# Editing a minibinder against a peptidase M41 domain

This site poses a problem of mixed chemistry: strand, loop and helix lie together, carrying aromatic, aliphatic and charged side chains. A binder has to cover nonpolar surface while finding new partners for the polar groups it takes out of water. The target is a peptidase M41 domain-containing protein from Enterobacterales, possibly just one domain of it, and the binder has 64 residues.

Every structure and outcome here is a computed estimate, not a measurement.

Target sequence: MSEAVIIEFSRKPLWKRSMAVHEAGHAVAAWLNGAINIEISLADEFRIAKGSSGKISDDCRAVCFHDTYNARTYILVDMIILFAGVMAEHLYSDEDPKILLKKSGRGDAVDIQKLLDEHRQSGAIEDECQALYGRAYSLSLELVKRYWWEIIALAKLTENFNYIPYNKIRSLLGMFPSMNQGFNILKELEA

Starting binder: MKIIIFQFPKDEDDQKLVKPMKKSSRDRYAFYKEKPDGSIAVLIIPKSEVSLEEAKEIAKKYLS

A model of the two together, with the target as the first chain:
């Protein structure tokens, strides 16, 4: 039996749309990779964003906090999530992701480099780091294209609130069958 | 089964959200209707739930 759920885009926020798309990209990518405690928070006038349980991020306009249960480090997955903000923003604005990584994605670019530095310290050579970067870049773009409807639904929610707790994100994303598949997104993207 | 309907107002910035996904229908059918007032409704149906013909009948019901 069919039930219609209507997601209405009836209001236009004046300044938040690209930022909302960016954070929604992070949130959907994190969700697809098993993250919990996903929340989106806008920064205050001092560029400090606060989440639940004392979480803080500074030097930002907004942030998507999340926790991952996967104790094994999957650097590719972490990088895909970090790229997903600018990749979603790219689909919306047509702006080059490399340019976005210097603007709205500046913090994400820093974190990507930190992961690559850790990878080098574990013995990776430069060719391996370049291959990893390119792979995460391409997979993140494919992810946001595939799950665009989920991203725009969350982006619309994000436009209307300064803070979105996990229970609201879970309620929204849980409406989409694609978000309830319960599998490793790497297997889905690589198939 | 849940049927998800997006309603995009007559607003250039909101309607830009529709363009990137018109061809990304790997897992789902998407049906579009522009209404007389310039708004756009989009109905999303998972391919795993119904056949194309069933999806078309659902779209006629909800987008008519």

Each round edits the parent, the best binder so far. The starting binder has no reliably predicted position on the target.

## Round 1: I3V and Q7K

What happens when the binder's first strand gets a smaller side chain at Ile3 and a positive charge at Gln7?

Result: The pair is disfavored by the calculation. Neither parent nor variant docks convincingly, so contacts offer no explanation.

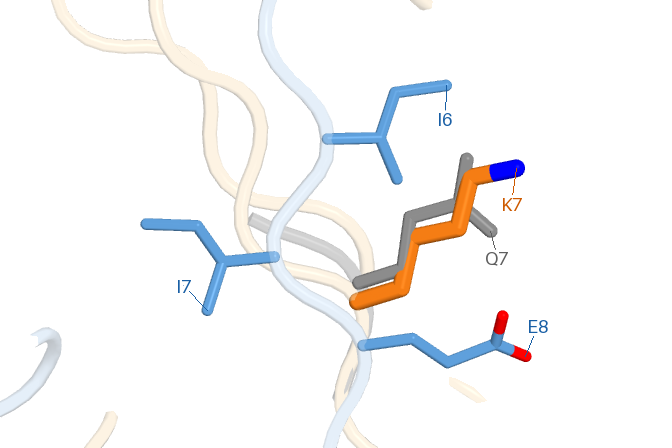
Q7K near target Ile6, Ile7 and Glu8, with the old side chain gray, the new one orange and target residues blue. These views use one predicted model apiece and draw its polar contacts as dashes; the discussion ignores those that don't recur across predictions.

## Round 2: K16M

What if Lys16, in the binder's first helix, becomes an uncharged methionine?

Result: This variant is inferior by the score. Its placement remains uncertain, leaving no interface to interpret.

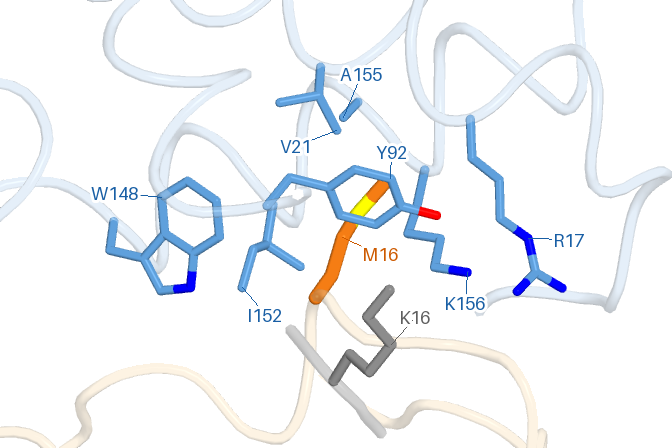
K16M with target residues including Arg17, Tyr92 and Trp148.

## Round 3: F6S and R28K

How does the binder respond to serine at Phe6 in its first strand and lysine at Arg28 in its second?

Result: The calculation disfavors the combination. An aromatic ring and a guanidinium group go together, and without a trustworthy pose neither loss can be blamed.

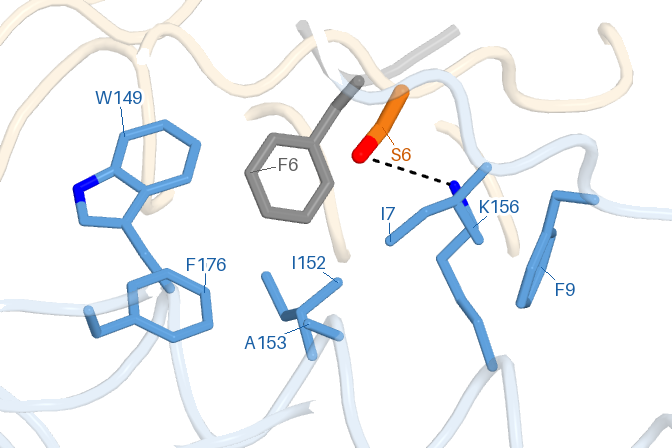
F6S with target residues including Ile7, Phe9, Trp149 and Phe176.

## Round 4: V42L

What does one more carbon do at Val42, in the binder's third strand?

Result: Leucine is inferior by the score. The binding geometry is still unresolved, and the starting design remains the parent.

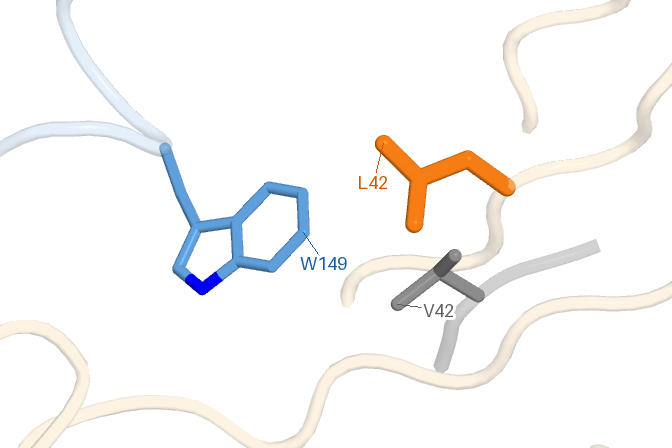
V42L beside target Trp149.

## Round 5: D14N and R26P

What follows from neutralizing the binder's helical Asp14 and putting proline at Arg26 in a loop?

Result: The pair is predicted to stabilize the complex greatly and is carried forward. A definite pose emerges, in which binder Asn14 hydrogen-bonds to target Arg17 and the backbone of target Ser10. Unlike aspartate, the amide can donate hydrogen bonds as well as accept them. Binder Pro26 has no consistent partner, though it may stiffen its loop. Either edit, or both, could be responsible.

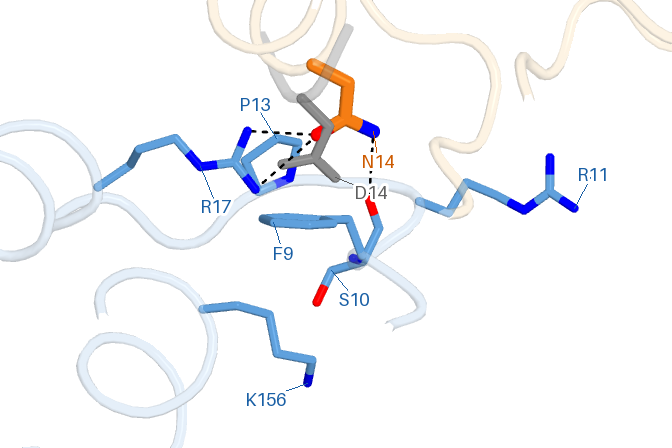
D14N with target residues including Ser10, Arg11 and Arg17.

## Round 6: P9I

How does isoleucine compare with Pro9, just beyond the binder's first strand?

Result: It is strongly disfavored by the calculation. Proline rests against target Phe9, Ser10 and Arg11, whereas isoleucine keeps only Arg11. Contacts also shift along the strand, and binder Phe6 loses target Trp149. The proline ring probably holds the backbone in a useful shape.

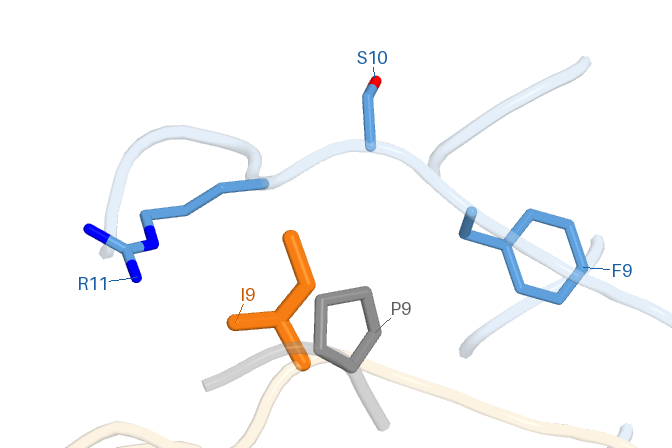
P9I beside target Phe9, Ser10 and Arg11.

## Round 7: D13S

What if Asp13, early in the binder's first helix, shrinks to serine?

Result: Serine is superior by the score and joins the parent. Aspartate touches target Pro13, and its backbone hydrogen-bonds to target Arg17. Serine gives up the former, keeps the latter, and adds hydrogen bonds from its hydroxyl to the target's Lys12 backbone and from its backbone to target Tyr92. Binder Asp11 and Glu12 also gain contacts, suggesting that a small, neutral side chain lets the helix settle closer.

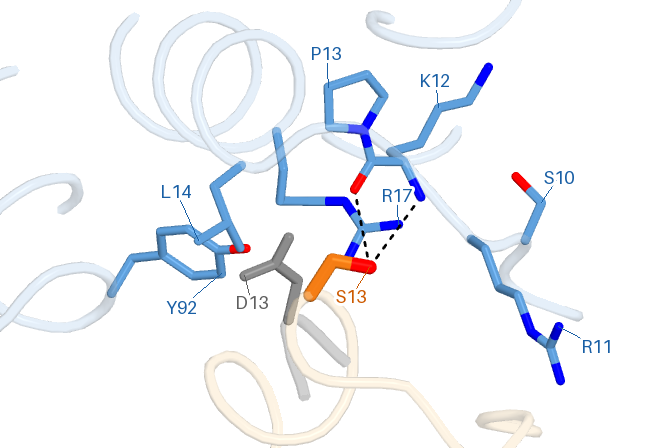
D13S with target residues including Lys12, Pro13, Arg17 and Tyr92.

## Round 8: K16E and V42R

What comes of reversing the charge at binder Lys16 while adding one at Val42?

Result: Together they are predicted to destabilize the complex severely, and the pose becomes unreliable. In the parent, Lys16 lies against target Leu14 and Tyr92, and Val42 against target Trp149. Both edits alter side chains that meet nonpolar surface, so either could account for the loss.

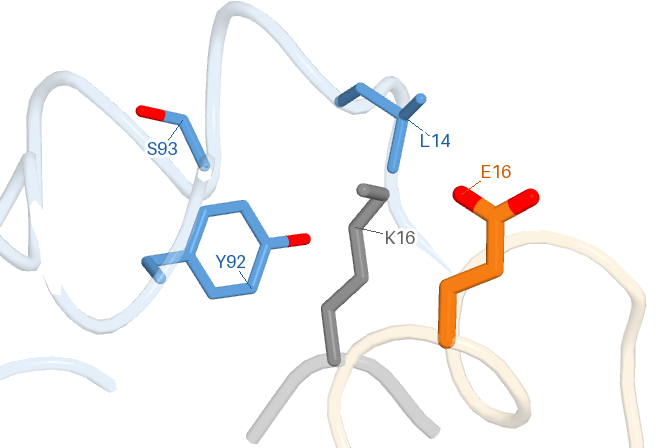
K16E near target Leu14, Tyr92 and Ser93, with the variant laid onto the earlier design's pose.

## Round 9: Q7K

What does lysine at binder Gln7 do by itself in the current parent?

Result: The score is essentially level, and the parent stays. Both residues touch target Ile6 and Glu8 and form backbone hydrogen bonds with target Ile7 and Phe9. Such strand pairing uses main-chain atoms, which may explain the tolerance.

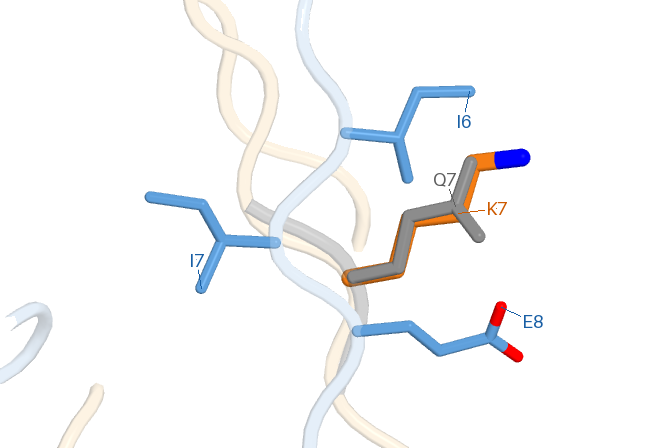
Q7K beside target Ile6, Ile7 and Glu8.

## Round 10: F6W

How does a larger ring fare at binder Phe6?

Result: Tryptophan is far inferior by the score. Both rings contact target Ile7, Phe9, Trp149, Ile152, Ala153 and Phe176. Elsewhere, binder Ser13 loses its hydrogen bond to target Tyr92, and binder Arg28 its bond to the target's Arg146 backbone. The extra bulk may nudge the binder out of alignment.

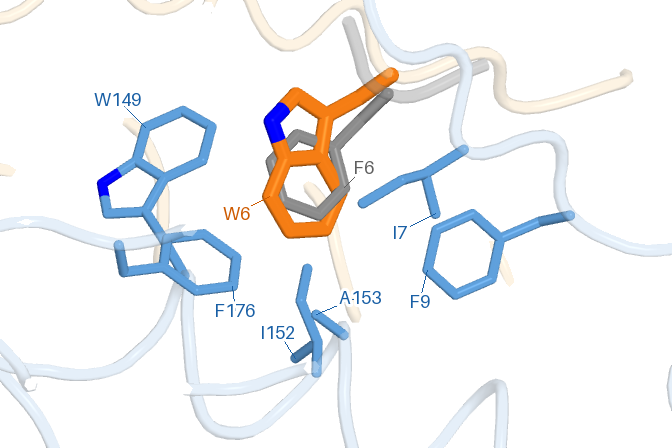
F6W among target Ile7, Phe9, Trp149, Ile152, Ala153 and Phe176.

## Round 11: K23H

What if Lys23, in the loop after the binder's first helix, becomes histidine?

Result: The calculation is about indifferent, so the parent keeps lysine. Histidine reaches target Lys145 where lysine has no lasting contact, but this apparently adds little.

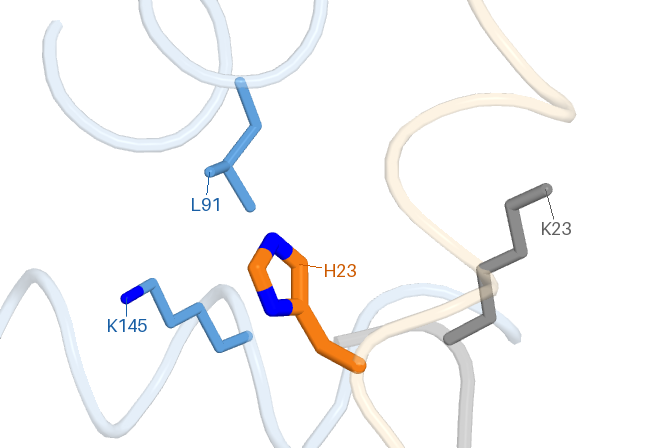
K23H near target Leu91 and Lys145, with the old binder laid onto the new pose.

## Round 12: L17K

How does a charge sit at Leu17 in the binder's first helix?

Result: Lysine is heavily disfavored by the calculation, and no dependable pose remains. Leucine nestles among target Phe9, Arg17, Tyr92 and Ile152, while its backbone hydrogen-bonds to target Trp148. Burying a positive charge in this largely nonpolar spot, next to an arginine, is probably costly.

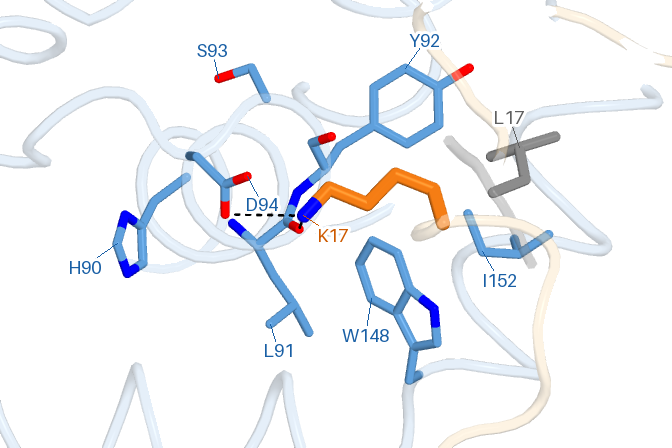
L17K with target residues including Tyr92, Trp148 and Ile152.

## Round 13: K23F

What does phenylalanine do at binder Lys23?

Result: Predicted stability hardly changes, and the edit is not kept. The ring meets target Leu91 and Lys145, which the parent's lysine does not steadily reach. As with histidine, extra contact here seems to count for little.

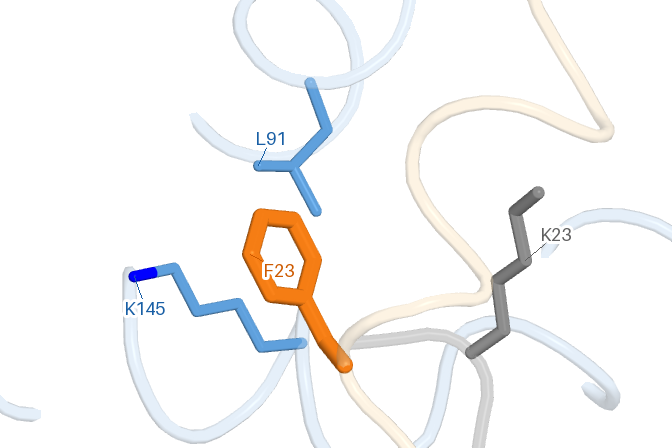
K23F near target Leu91 and Lys145, with the old binder laid onto the new pose.

## Round 14: F6M and K22R

What happens with methionine at binder Phe6 and arginine at Lys22, at the end of the first helix?

Result: The variant is much inferior by the score. Methionine retains most of the ring's neighbors but loses target Phe176, and binder Ser13 again loses its bond to target Tyr92. Neither residue at position 22 holds a target contact. Poorer filling at position 6 is the likelier cause, though the edits are not separated.

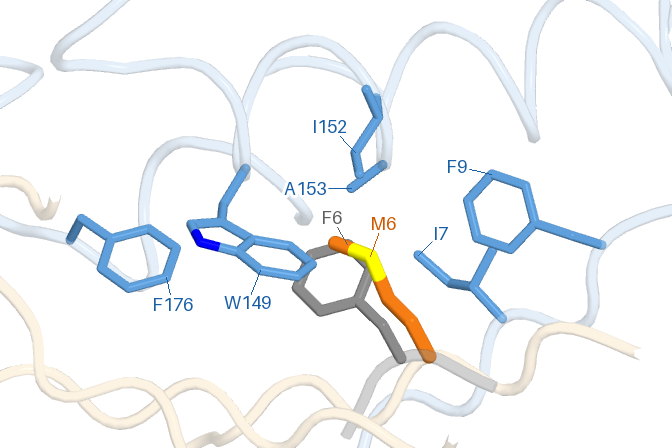
F6M among target Ile7, Phe9, Trp149, Ile152, Ala153 and Phe176.

## Round 15: V42L

How does leucine at binder Val42 fare now that the parent has a defined pose?

Result: It is predicted to destabilize the complex substantially. Both side chains touch target Trp149. Binder Arg28 gains a hydrogen bond to target Ser178, but binder Glu12, Ser13 and Tyr32 each lose a contact. Beta-branched valine may simply suit this strand and the binder's own packing better.

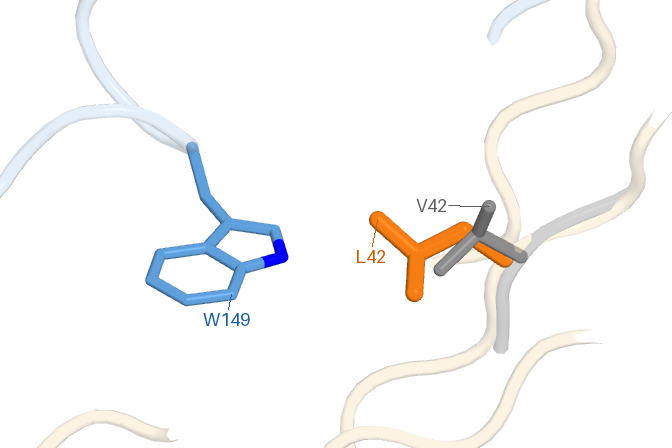
V42L beside target Trp149.

## Round 16: N14S and K19I

What if the binder's first helix takes serine at Asn14 and isoleucine at Lys19?

Result: The calculation strongly disfavors the pair and no longer places the binder with confidence. In the parent, Asn14 hydrogen-bonds to target Arg17, and Lys19 forms a salt bridge with target Asp94. Serine has less reach and isoleucine has no charge, so either change could matter.

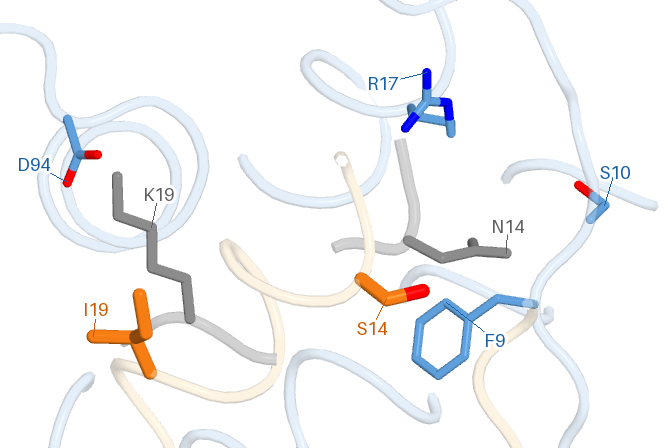
N14S and K19I near target Phe9, Ser10, Arg17 and Asp94.

## Round 17: R28Y

How does tyrosine compare with Arg28 in the binder's second strand?

Result: Tyrosine is favored by the calculation and is kept. Arginine touches target Trp149, forms a salt bridge with target Glu150 and hydrogen-bonds to the target's Arg146 backbone. Tyrosine gives up those two polar links but lies against target Trp149, Pro177 and Ser178, hydrogen-bonding to Glu150 and to both the side chain and backbone of Ser178. A ring with a polar tip seems to suit this mixed surface, even though binder Tyr32 and Val42 lose contact with target Trp149.

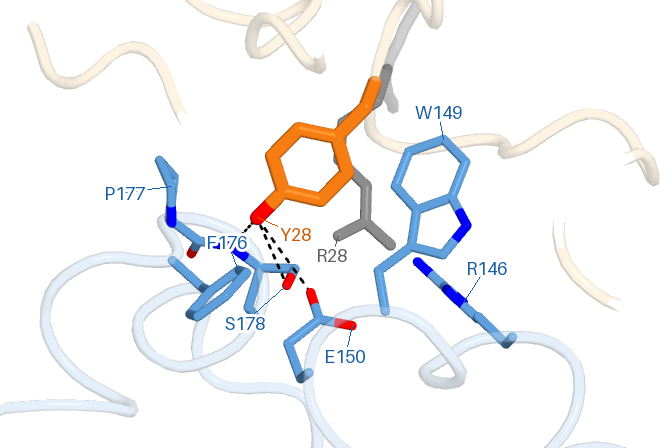
R28Y with target residues including Trp149, Glu150, Pro177 and Ser178.

## The final design

The best design carries D13S, D14N, R26P and R28Y. It is far superior to the start by the score and has a confidently predicted interface.

Final binder: MKIIIFQFPKDESNQKLVKPMKKSSPDYYAFYKEKPDGSIAVLIIPKSEVSLEEAKEIAKKYLS

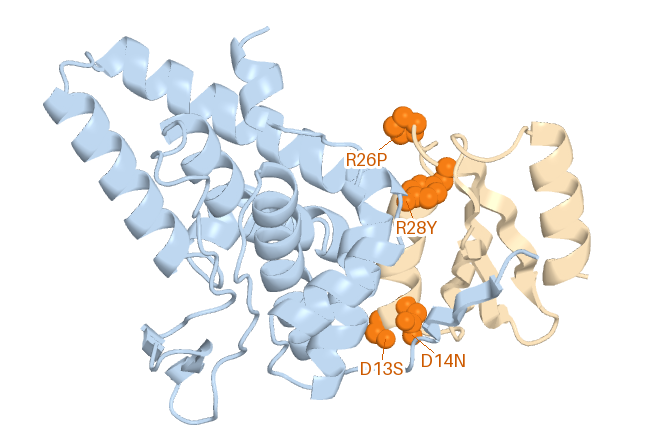
The whole final complex, with the target pale blue, the binder pale orange and side chains that differ from the start as orange spheres.

## What this target wants

The predictions favor a binder strand that pairs with the target's backbone from Glu3 to Phe9, followed by proline at binder position 9. Binder Phe6 fills the hydrophobic patch around target Phe9, Trp149, Ile152 and Phe176, and binder Leu17 covers the adjoining surface by target Tyr92.

Around this core, they favor small, neutral hydrogen-bonding residues at binder positions 13 and 14, and tyrosine at 28, facing target Glu150 and Ser178. Binder Lys16, Lys19 and Pro26 also contact the target, but, like Asn14, their individual value is unsettled. Positions 7 and 23 tolerate the replacements tried.

The computed results argue against charging Leu17, replacing Pro9 with isoleucine, enlarging Val42, or making Phe6 larger or smaller, although the smaller residues appear only in paired edits.